# Nanobody variants against the hydrogenase maturation factor HypA

The starting design is a 118-residue nanobody (VHH) modelled against the hydrogenase maturation factor HypA from Bacillota, with CDR3 lying between a helix and a strand of the target. Everything said here about structure and binding comes from computed models, not from measurement.

Target sequence: MHEVGIIQAVMDEITKAAEDHNITKINKVKLVVGKMNGALPDALEMAFEILTPGTMFDGASLEIERRDVVLQCPKCGAESTVKDITFFCPECDARAKIVAGRELYIDYFEGDEEGEGDTGEGSDGAEDFARQSAGGA

Starting nanobody: QVQLVESGGGLVQPGGSLRLSCAASGFTFSSYIMNWYRQVPGQGLEWVTSIFSSGFTDYADSVKGRFTVSRDNPKSTVSLQMNSLKPEDTGVYYCMAKKIGFRPDEHWGQGTQVTVSS

The predicted pose of the binder on its target:
């Protein structure tokens, strides 16, 4: 059941990003999961509930955004929402590009930072809500 | 530049075996989920198998027990051992790399033809 593998990979990537931002607790994870992946929302939610206890994700919520499968044909210009995965345009049978429905990525996560203003003492945790999302211009 | 190159396709008789290989370059192979898809004549593109960076594998019901996926991270290759081949396994087999990160990240090979026929 690959939903467990997906959630493990999500948690690993968020853990790396959280360390870079001094985030010690995750409160929410949002995924974008296209319908082409075959990953079931209920199975993803179950895997999340199984894998998160006792980790920095303990008690976190999971939100899943679904995306329809969309083809764009460079030959005839048609843009079609399709139920079955294909590389071929339903209008003219030319090779088409899948432009939506293959998504499988982390939209953002929310977590609590640890660390307050330093006054020369050892660091104690401070809770701030931070939102991290896909970067880039 | 990212490149996935499939090889090992060919003509084989029913009941025979083939081993497909996919050589990857231009990305950190060990952090990607590696996948095999096939385009069967007269049908849509079909997921065949996945192998995660952790080594976890999953298979379509139609190939379970006959196909085995494996990866060699130092060589940046994924392989598909196909045994007990049937005419319905005929198609173009594509290697695909997907990374779960903070943006869409997937790459496709050009495909290799597998024909199962007497």

Numbering is sequential along each chain and follows no antibody scheme. Residues of HypA are marked "target", and all others belong to the nanobody.

In CDR3, I100 rests against target I6, A9 and V10 in the helix and target L104 in the strand. G101 forms a backbone hydrogen bond with target I106, and F102 sits among target I14, A17, I106 and F109. P104 lies on target Y105. K98 hydrogen-bonds to the backbone of target R102, whose side chain forms a salt bridge with E106.

CDR2 covers the target's N-terminal end, with F52 on target H2, G5 and I6, F56 on target M1 and H2, and D58 hydrogen-bonded to target H2. Framework residues Q39, L45 and Y94 meet the loop carrying target I85, F87 and F88. Each mutant is built on the current lead and compared with it, beginning with this design.

1. P104R is predicted to diminish binding sharply. The CDR3 proline lies against the ring of target Y105, whereas the arginine mutant cannot be placed on the target with confidence. An extra positive charge may be unwelcome in a loop that already carries K98 and faces target R102. The starting design remains the lead.

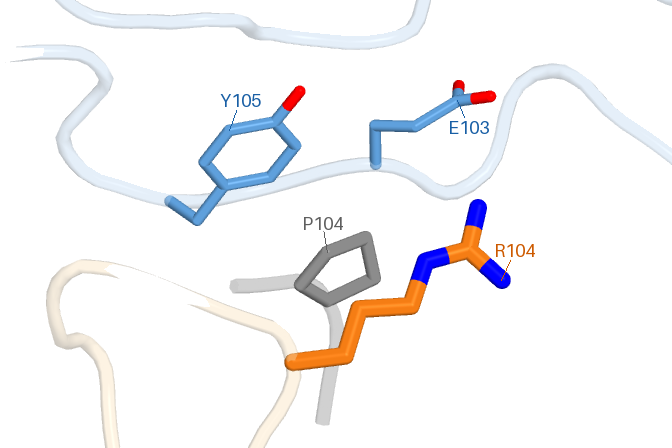
P104R near target E103 and Y105, with the old side chain in gray, the new one in orange and target residues in blue. In every panel, a dashed line is a polar contact in that particular model; the text goes by what most predictions agree on, which may be fewer bonds.

2. With F52I, computed binding goes down. The phenylalanine in CDR2 covers target H2, G5 and I6, and no dependable complex emerges with isoleucine. A glycine leaves a flat patch on a helix, which a shorter, beta-branched side chain may struggle to reach. The change is dropped.

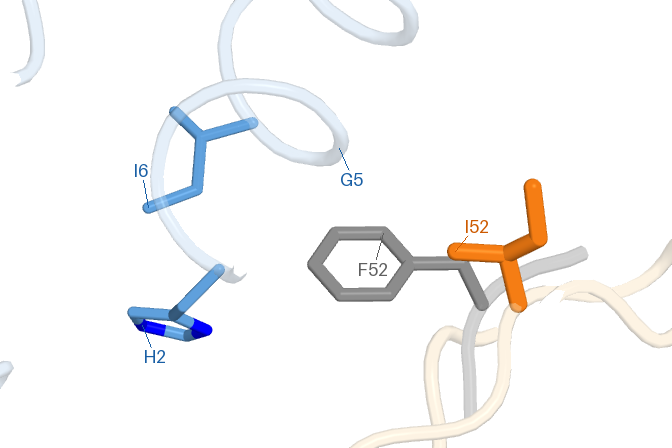
F52I beside target H2, G5 and I6.

3. The mutant combining R103K, P104E and E106D comes out ahead in the prediction. E104 gives up the proline's contact with target Y105, lies against target E103 and hydrogen-bonds to the backbone of target L104. The shorter D106 keeps the salt bridge to target R102, while K103, like the arginine before it, only grazes the target. W47 takes over from F56 in touching target M1. The added hydrogen bond may help, but the three CDR3 changes cannot be credited separately. All are carried forward in the new lead.

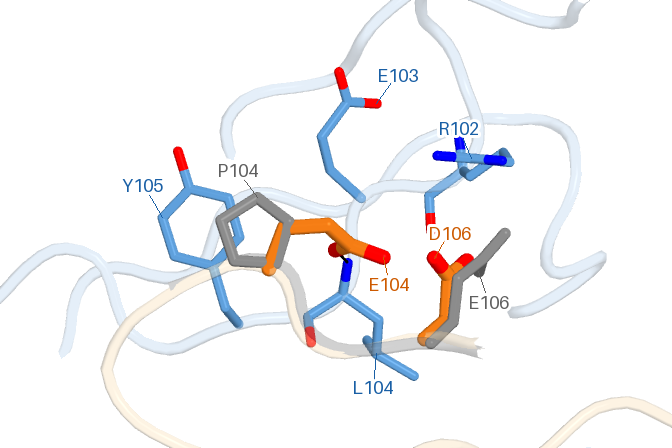
P104E and E106D with target R102, E103, L104 and Y105.

4. For G101L, the predicted effect is strongly negative. The glycine pairs its backbone with that of target I106, and the leucine mutant has no reliable placement. Glycine needs little room and allows unusual backbone angles, either of which could matter where CDR3 runs so close to the target strand. G101 stays.

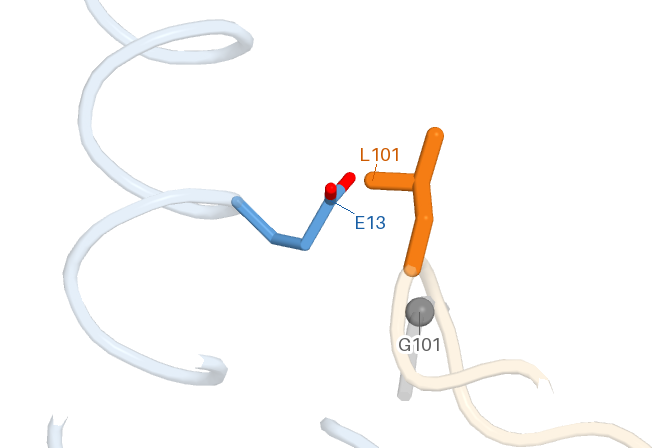
G101L near target E13, with the mutant laid onto the earlier design's pose.

5. When I33L, F102Y and E104D are made together, the modelled interaction gets much weaker. In the lead, I33 of CDR1 only brushes target M1, F102 fills the hollow formed by target I14, A17, I106 and F109, and E104 reaches the backbone of target L104. The mutant's position on the target is uncertain. A hydroxyl in that nonpolar hollow or a shorter acid at 104 could be responsible, but neither is isolated. None of the changes is kept.

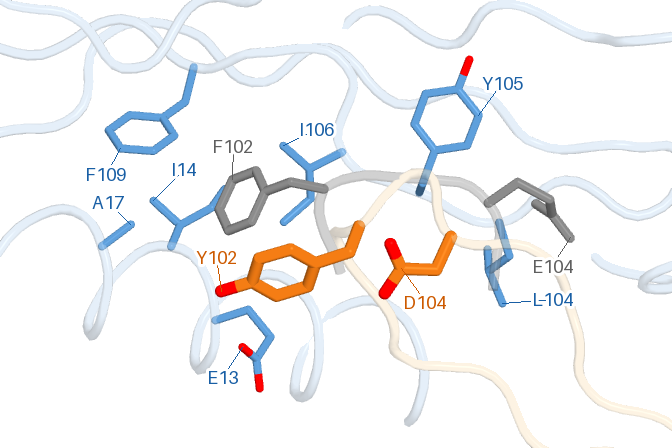
F102Y and E104D with target E13, I14, A17, L104, Y105, I106 and F109.

6. F52V, I100V and E104P together come out far behind in the prediction. V52 hardly reaches target G5, on which the phenylalanine rests. V100 still meets target A9, V10 and L104 but loses target I6. The proline returns to target Y105 and gives up the glutamate's hydrogen bond, and W47 leaves target M1. Thinner coverage of the helix is a plausible cause, though the loss may be shared among all three changes. The lead is unchanged.

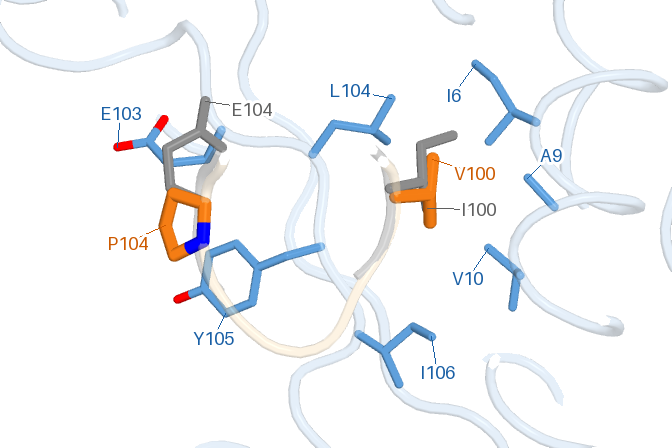
I100V and E104P with target I6, A9, V10, E103, L104, Y105 and I106.

7. E104R sends computed binding steeply down. The glutamate touches target E103 and hydrogen-bonds to the backbone of target L104, while arginine leaves the complex poorly defined. As in mutant 1, the arginine enters a loop containing K98 and facing target R102, so crowding of positive charge is again a possible reason. The lead keeps E104.

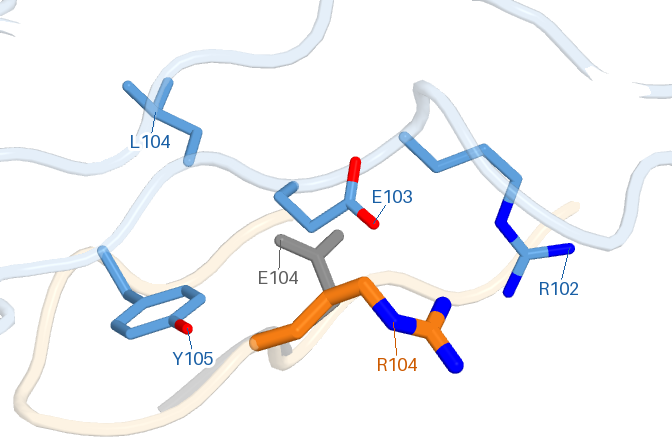
E104R with target R102, E103, L104 and Y105.

8. T57I is predicted to boost binding. Neither threonine nor isoleucine at this CDR2 position holds a steady contact with the target, so local contacts do not explain the result. Elsewhere, Y37 gains a hydrogen bond to the backbone of target N37, W47 moves from target M1 to target H2, and F56 regains target M1. The change may act indirectly by altering how the nanobody sits. This mutant becomes the current lead.

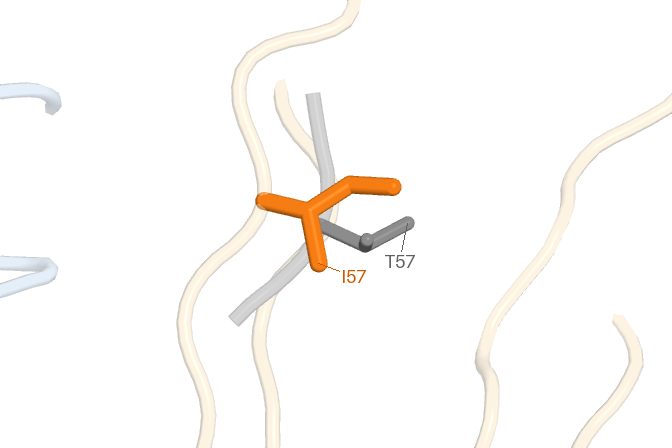
T57I, with no target residue close enough to be drawn.

9. The predicted effect of S50F, F102L and D106S is heavily negative. In the lead, S50 of CDR2 just reaches target H2, F102 nestles among residues including target I14, A17, I106 and F109, and D106 pairs with target R102. The models settle on no convincing arrangement for the mutant. It adds bulk beside the target's N-terminus, removes an aromatic ring and eliminates the charge needed for the salt bridge, any of which might be costly. The changes are discarded.

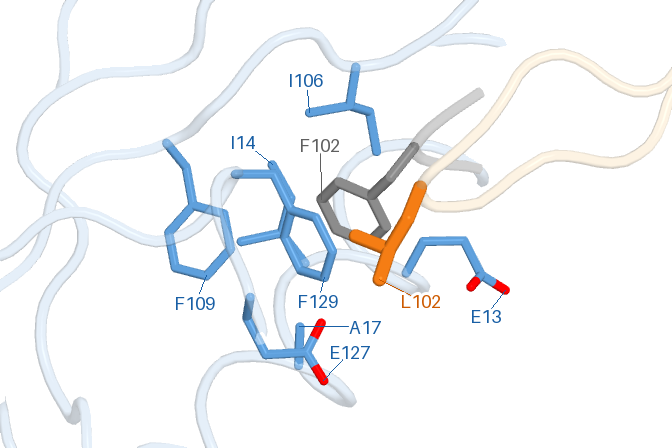
F102L among target E13, I14, A17, I106, F109, E127 and F129, with the mutant laid onto the earlier design's pose.

10. With D58T and K103V, the modelled interaction gets weaker. D58 hydrogen-bonds to the backbone of target M1 and H2, whereas threonine merely rests against target H2. Position 103 stays at the edge of the interface with either side chain. Also lost are Y37's hydrogen bond to target N37, F56's contact with target M1 and F102's with target E13. A carboxylate suits the exposed backbone NH groups at the start of a helix, so D58T is the likelier cause, although it is not tested alone. Neither change is retained.

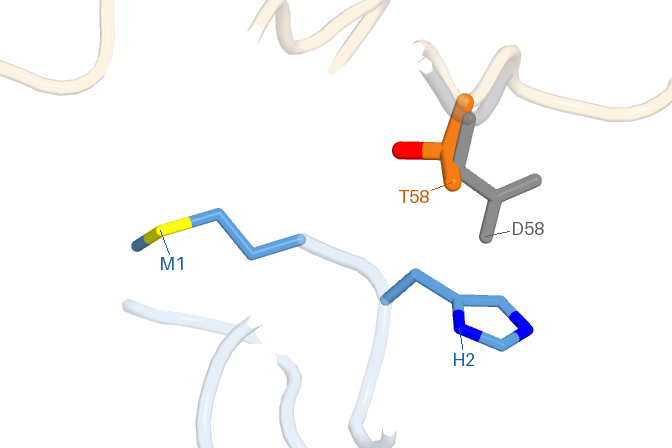
D58T beside target M1 and H2.

11. K98L with E104R comes out far ahead in the prediction. L98 keeps the contact with target L104 but gives up the lysine's hydrogen bond to the backbone of target R102. R104 lies along target E103 and Y105, as the glutamate does in the lead, and also meets target R102 despite their like charges. D106 adds a backbone hydrogen bond to target R102, while F56 leaves target M1 and F102 leaves target E13. Mutant 7 has the same arginine without K98L, so the leucine makes the difference between the two. Removing the lysine's charge may make the arginine tolerable, and leucine is a natural neighbor for target L104. Whether R104 itself helps is unresolved, since K98L is not tried alone. Both changes enter the new lead.

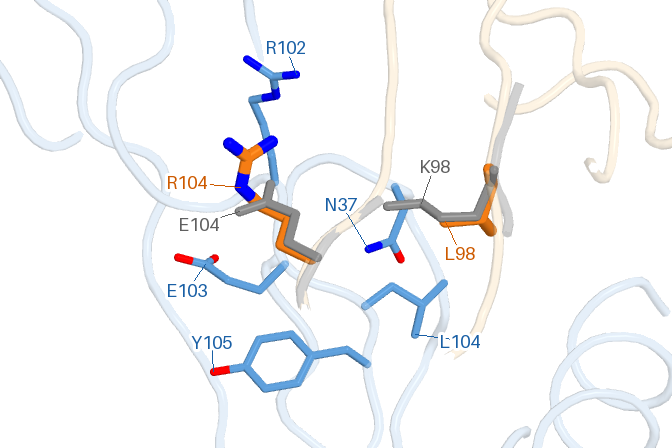
K98L and E104R with target N37, R102, E103, L104 and Y105.

12. F52Q leaves computed binding about where it is. The ring's contacts with target G5 and I6 give way to a hydrogen bond from glutamine to the backbone of target G5, and F56 loses touch with that glycine. The polar contact may compensate for the lost packing, which suggests that reaching the helix matters more here than being aromatic. The lead keeps F52.

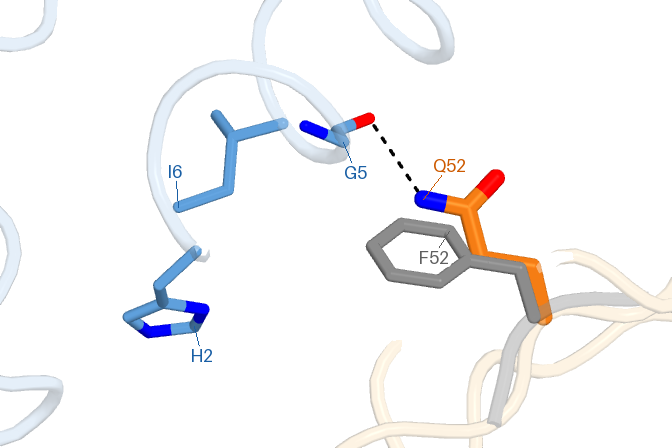
F52Q beside target H2, G5 and I6.

13. For I33T, the predicted effect is neutral. The isoleucine only skims target A9, and threonine makes no lasting contact. This CDR1 position seems to contribute little to the interface, so a smaller, more polar residue is tolerated. The change is not carried forward.

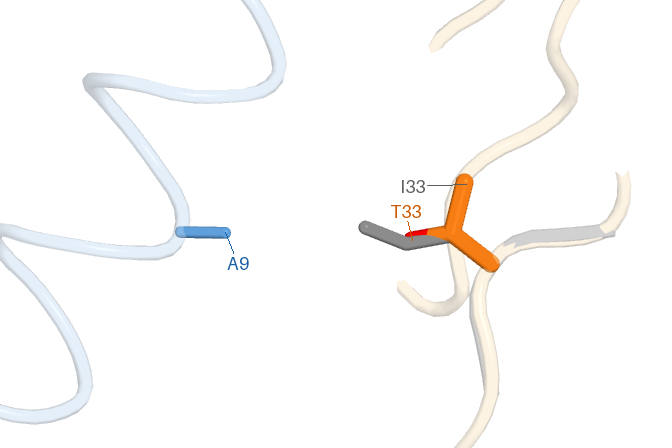
I33T near target A9.

14. Together, S50G, R104V and D106E are predicted to diminish binding greatly. G50 loses the serine's faint contact with target H2. V104 still touches target E103 and Y105 but not target R102, and E106 keeps the salt bridge to target R102 without the backbone hydrogen bond. Y37 and F56 lose their packing on target N37 and G5 respectively, while F52 gains target H2 and W108 gains target R102. A looser fit around target R102 may contribute, but these modest shifts do not fully explain so large a drop. The current lead stands.

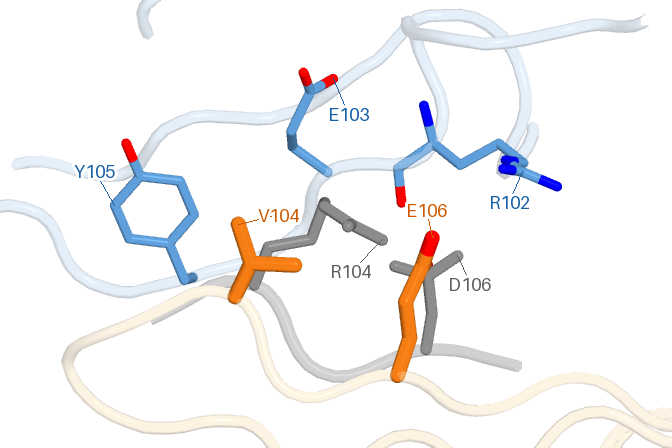
R104V and D106E with target R102, E103 and Y105.

15. The mutant with F52Y and F102H comes out roughly level in the prediction. Y52 stays on target G5 and hydrogen-bonds to the backbone of target I6. H102 leaves the hollow of target I14, A17, I106 and F109 and touches target F129 instead, while I100 trades target A9 for target I106. The new contacts may offset the lost ones, or the hollow may matter less than its snug fit suggests. Neither change is adopted.

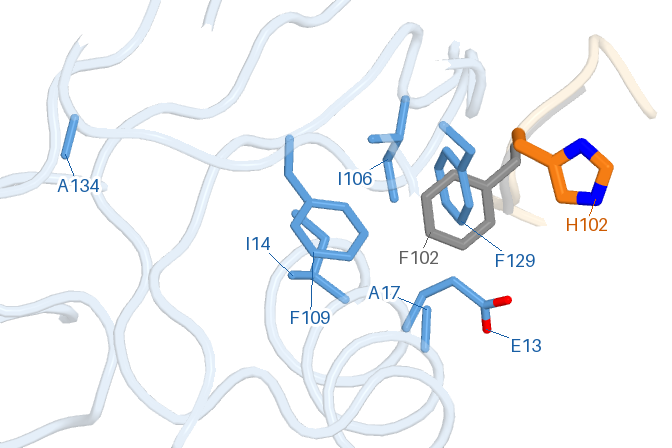
F102H with target E13, I14, A17, I106, F109, F129 and A134.

16. With L98Y, the modelled interaction is essentially unchanged. Tyrosine rests on target L104 as leucine does, and I100 shifts from target I6 to target I106. Position 98 appears to accept either an aliphatic or an aromatic uncharged side chain, which fits the idea that losing the lysine's charge matters in mutant 11. L98 stays in the lead.

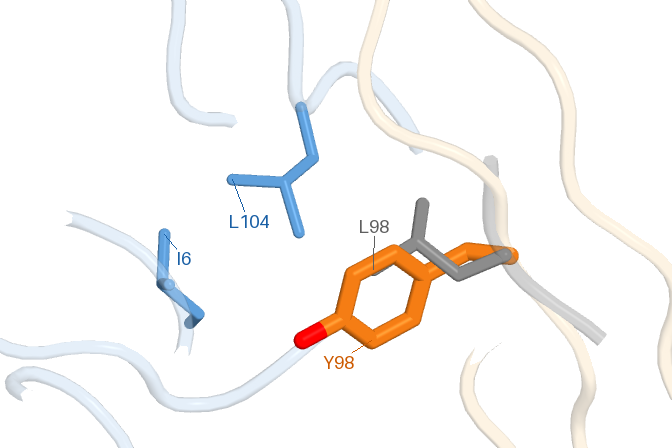
L98Y with target I6 and L104.

17. Computed binding goes far down with S50K, F52D and D106A. In the lead, S50 lies at the fringe of target H2, F52 covers target G5 and I6, and D106 holds target R102. No trustworthy pose is found for the mutant. Charged side chains in CDR2 may sit badly against the helix, and alanine cannot form the salt bridge, but these effects cannot be separated. All three changes are dropped.

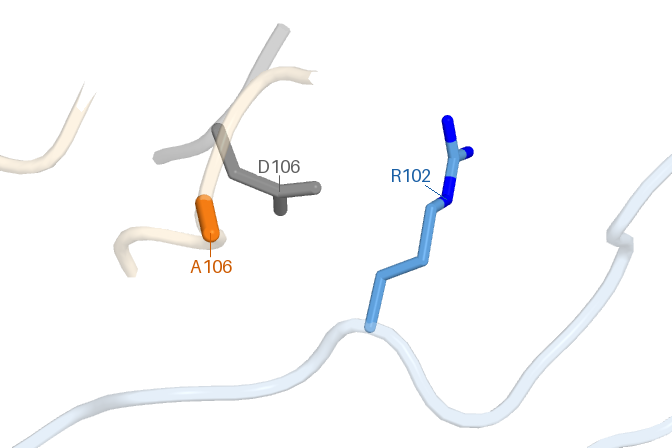
D106A beside target R102.

18. S50T with F102Y has a negative predicted effect. Threonine, like serine, makes only glancing contact with target H2. Y102 keeps target I106 and F109 but exchanges target I14 and A17 for target E13 and A134. The hydroxyl may push the ring out of the nonpolar hollow, although a cost from S50T cannot be excluded. The lead is unchanged.

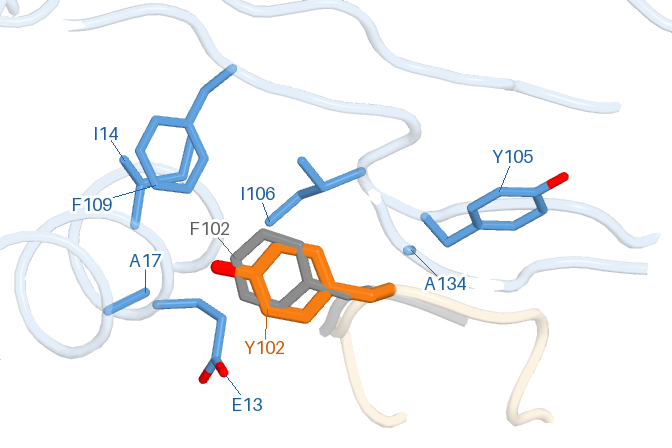
F102Y with target E13, I14, A17, Y105, I106, F109 and A134.

The best design overall is mutant 11, which differs from the start by T57I, K98L, R103K, P104R and E106D. Its predicted binding is far stronger than the starting design's, and its interface is modelled with confidence.

Final nanobody: QVQLVESGGGLVQPGGSLRLSCAASGFTFSSYIMNWYRQVPGQGLEWVTSIFSSGFIDYADSVKGRFTVSRDNPKSTVSLQMNSLKPEDTGVYYCMALKIGFKRDDHWGQGTQVTVSS

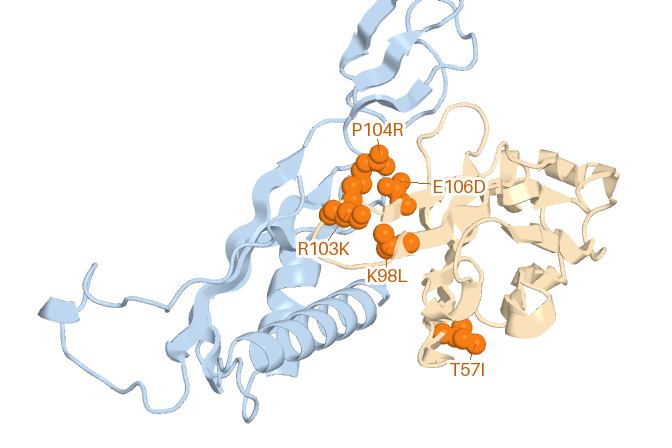
The whole final complex, with the target in pale blue, the nanobody in pale orange and the side chains that differ from the start as orange spheres.

Against this target, the predictions favor a CDR3 that fits closely between helix and strand. That means glycine at 101 for backbone pairing with target I106, isoleucine at 100 against target I6, A9 and V10, and an uncharged leucine or tyrosine at 98 against target L104. Phenylalanine at 102 is the best-supported choice for the hollow around target I14, A17, I106 and F109, though histidine is tolerated alongside Y52. Position 106 appears to need an acid for target R102, with aspartate in the best design. Position 104 depends on context: glutamate is accepted with K98, and arginine is accepted once K98 is replaced.

In CDR2, the models favor aspartate at 58 for the backbone of target M1 and H2, and a side chain at 52 long enough to reach target G5, such as phenylalanine, tyrosine or glutamine. Isoleucine at 57 helps without a steady contact of its own. Framework residues Y37, Q39, L45, Y94 and W108, none of them varied, complete the interface against target M36, N37 and the loop from target I85 to F88.

The predictions argue most directly against leucine at 101, isoleucine at 52, and R104 together with K98. Tyrosine at 102, removal of the acid at 58 or 106, and replacement of S50 also look best avoided, with less certainty because each appears only in combination with other changes.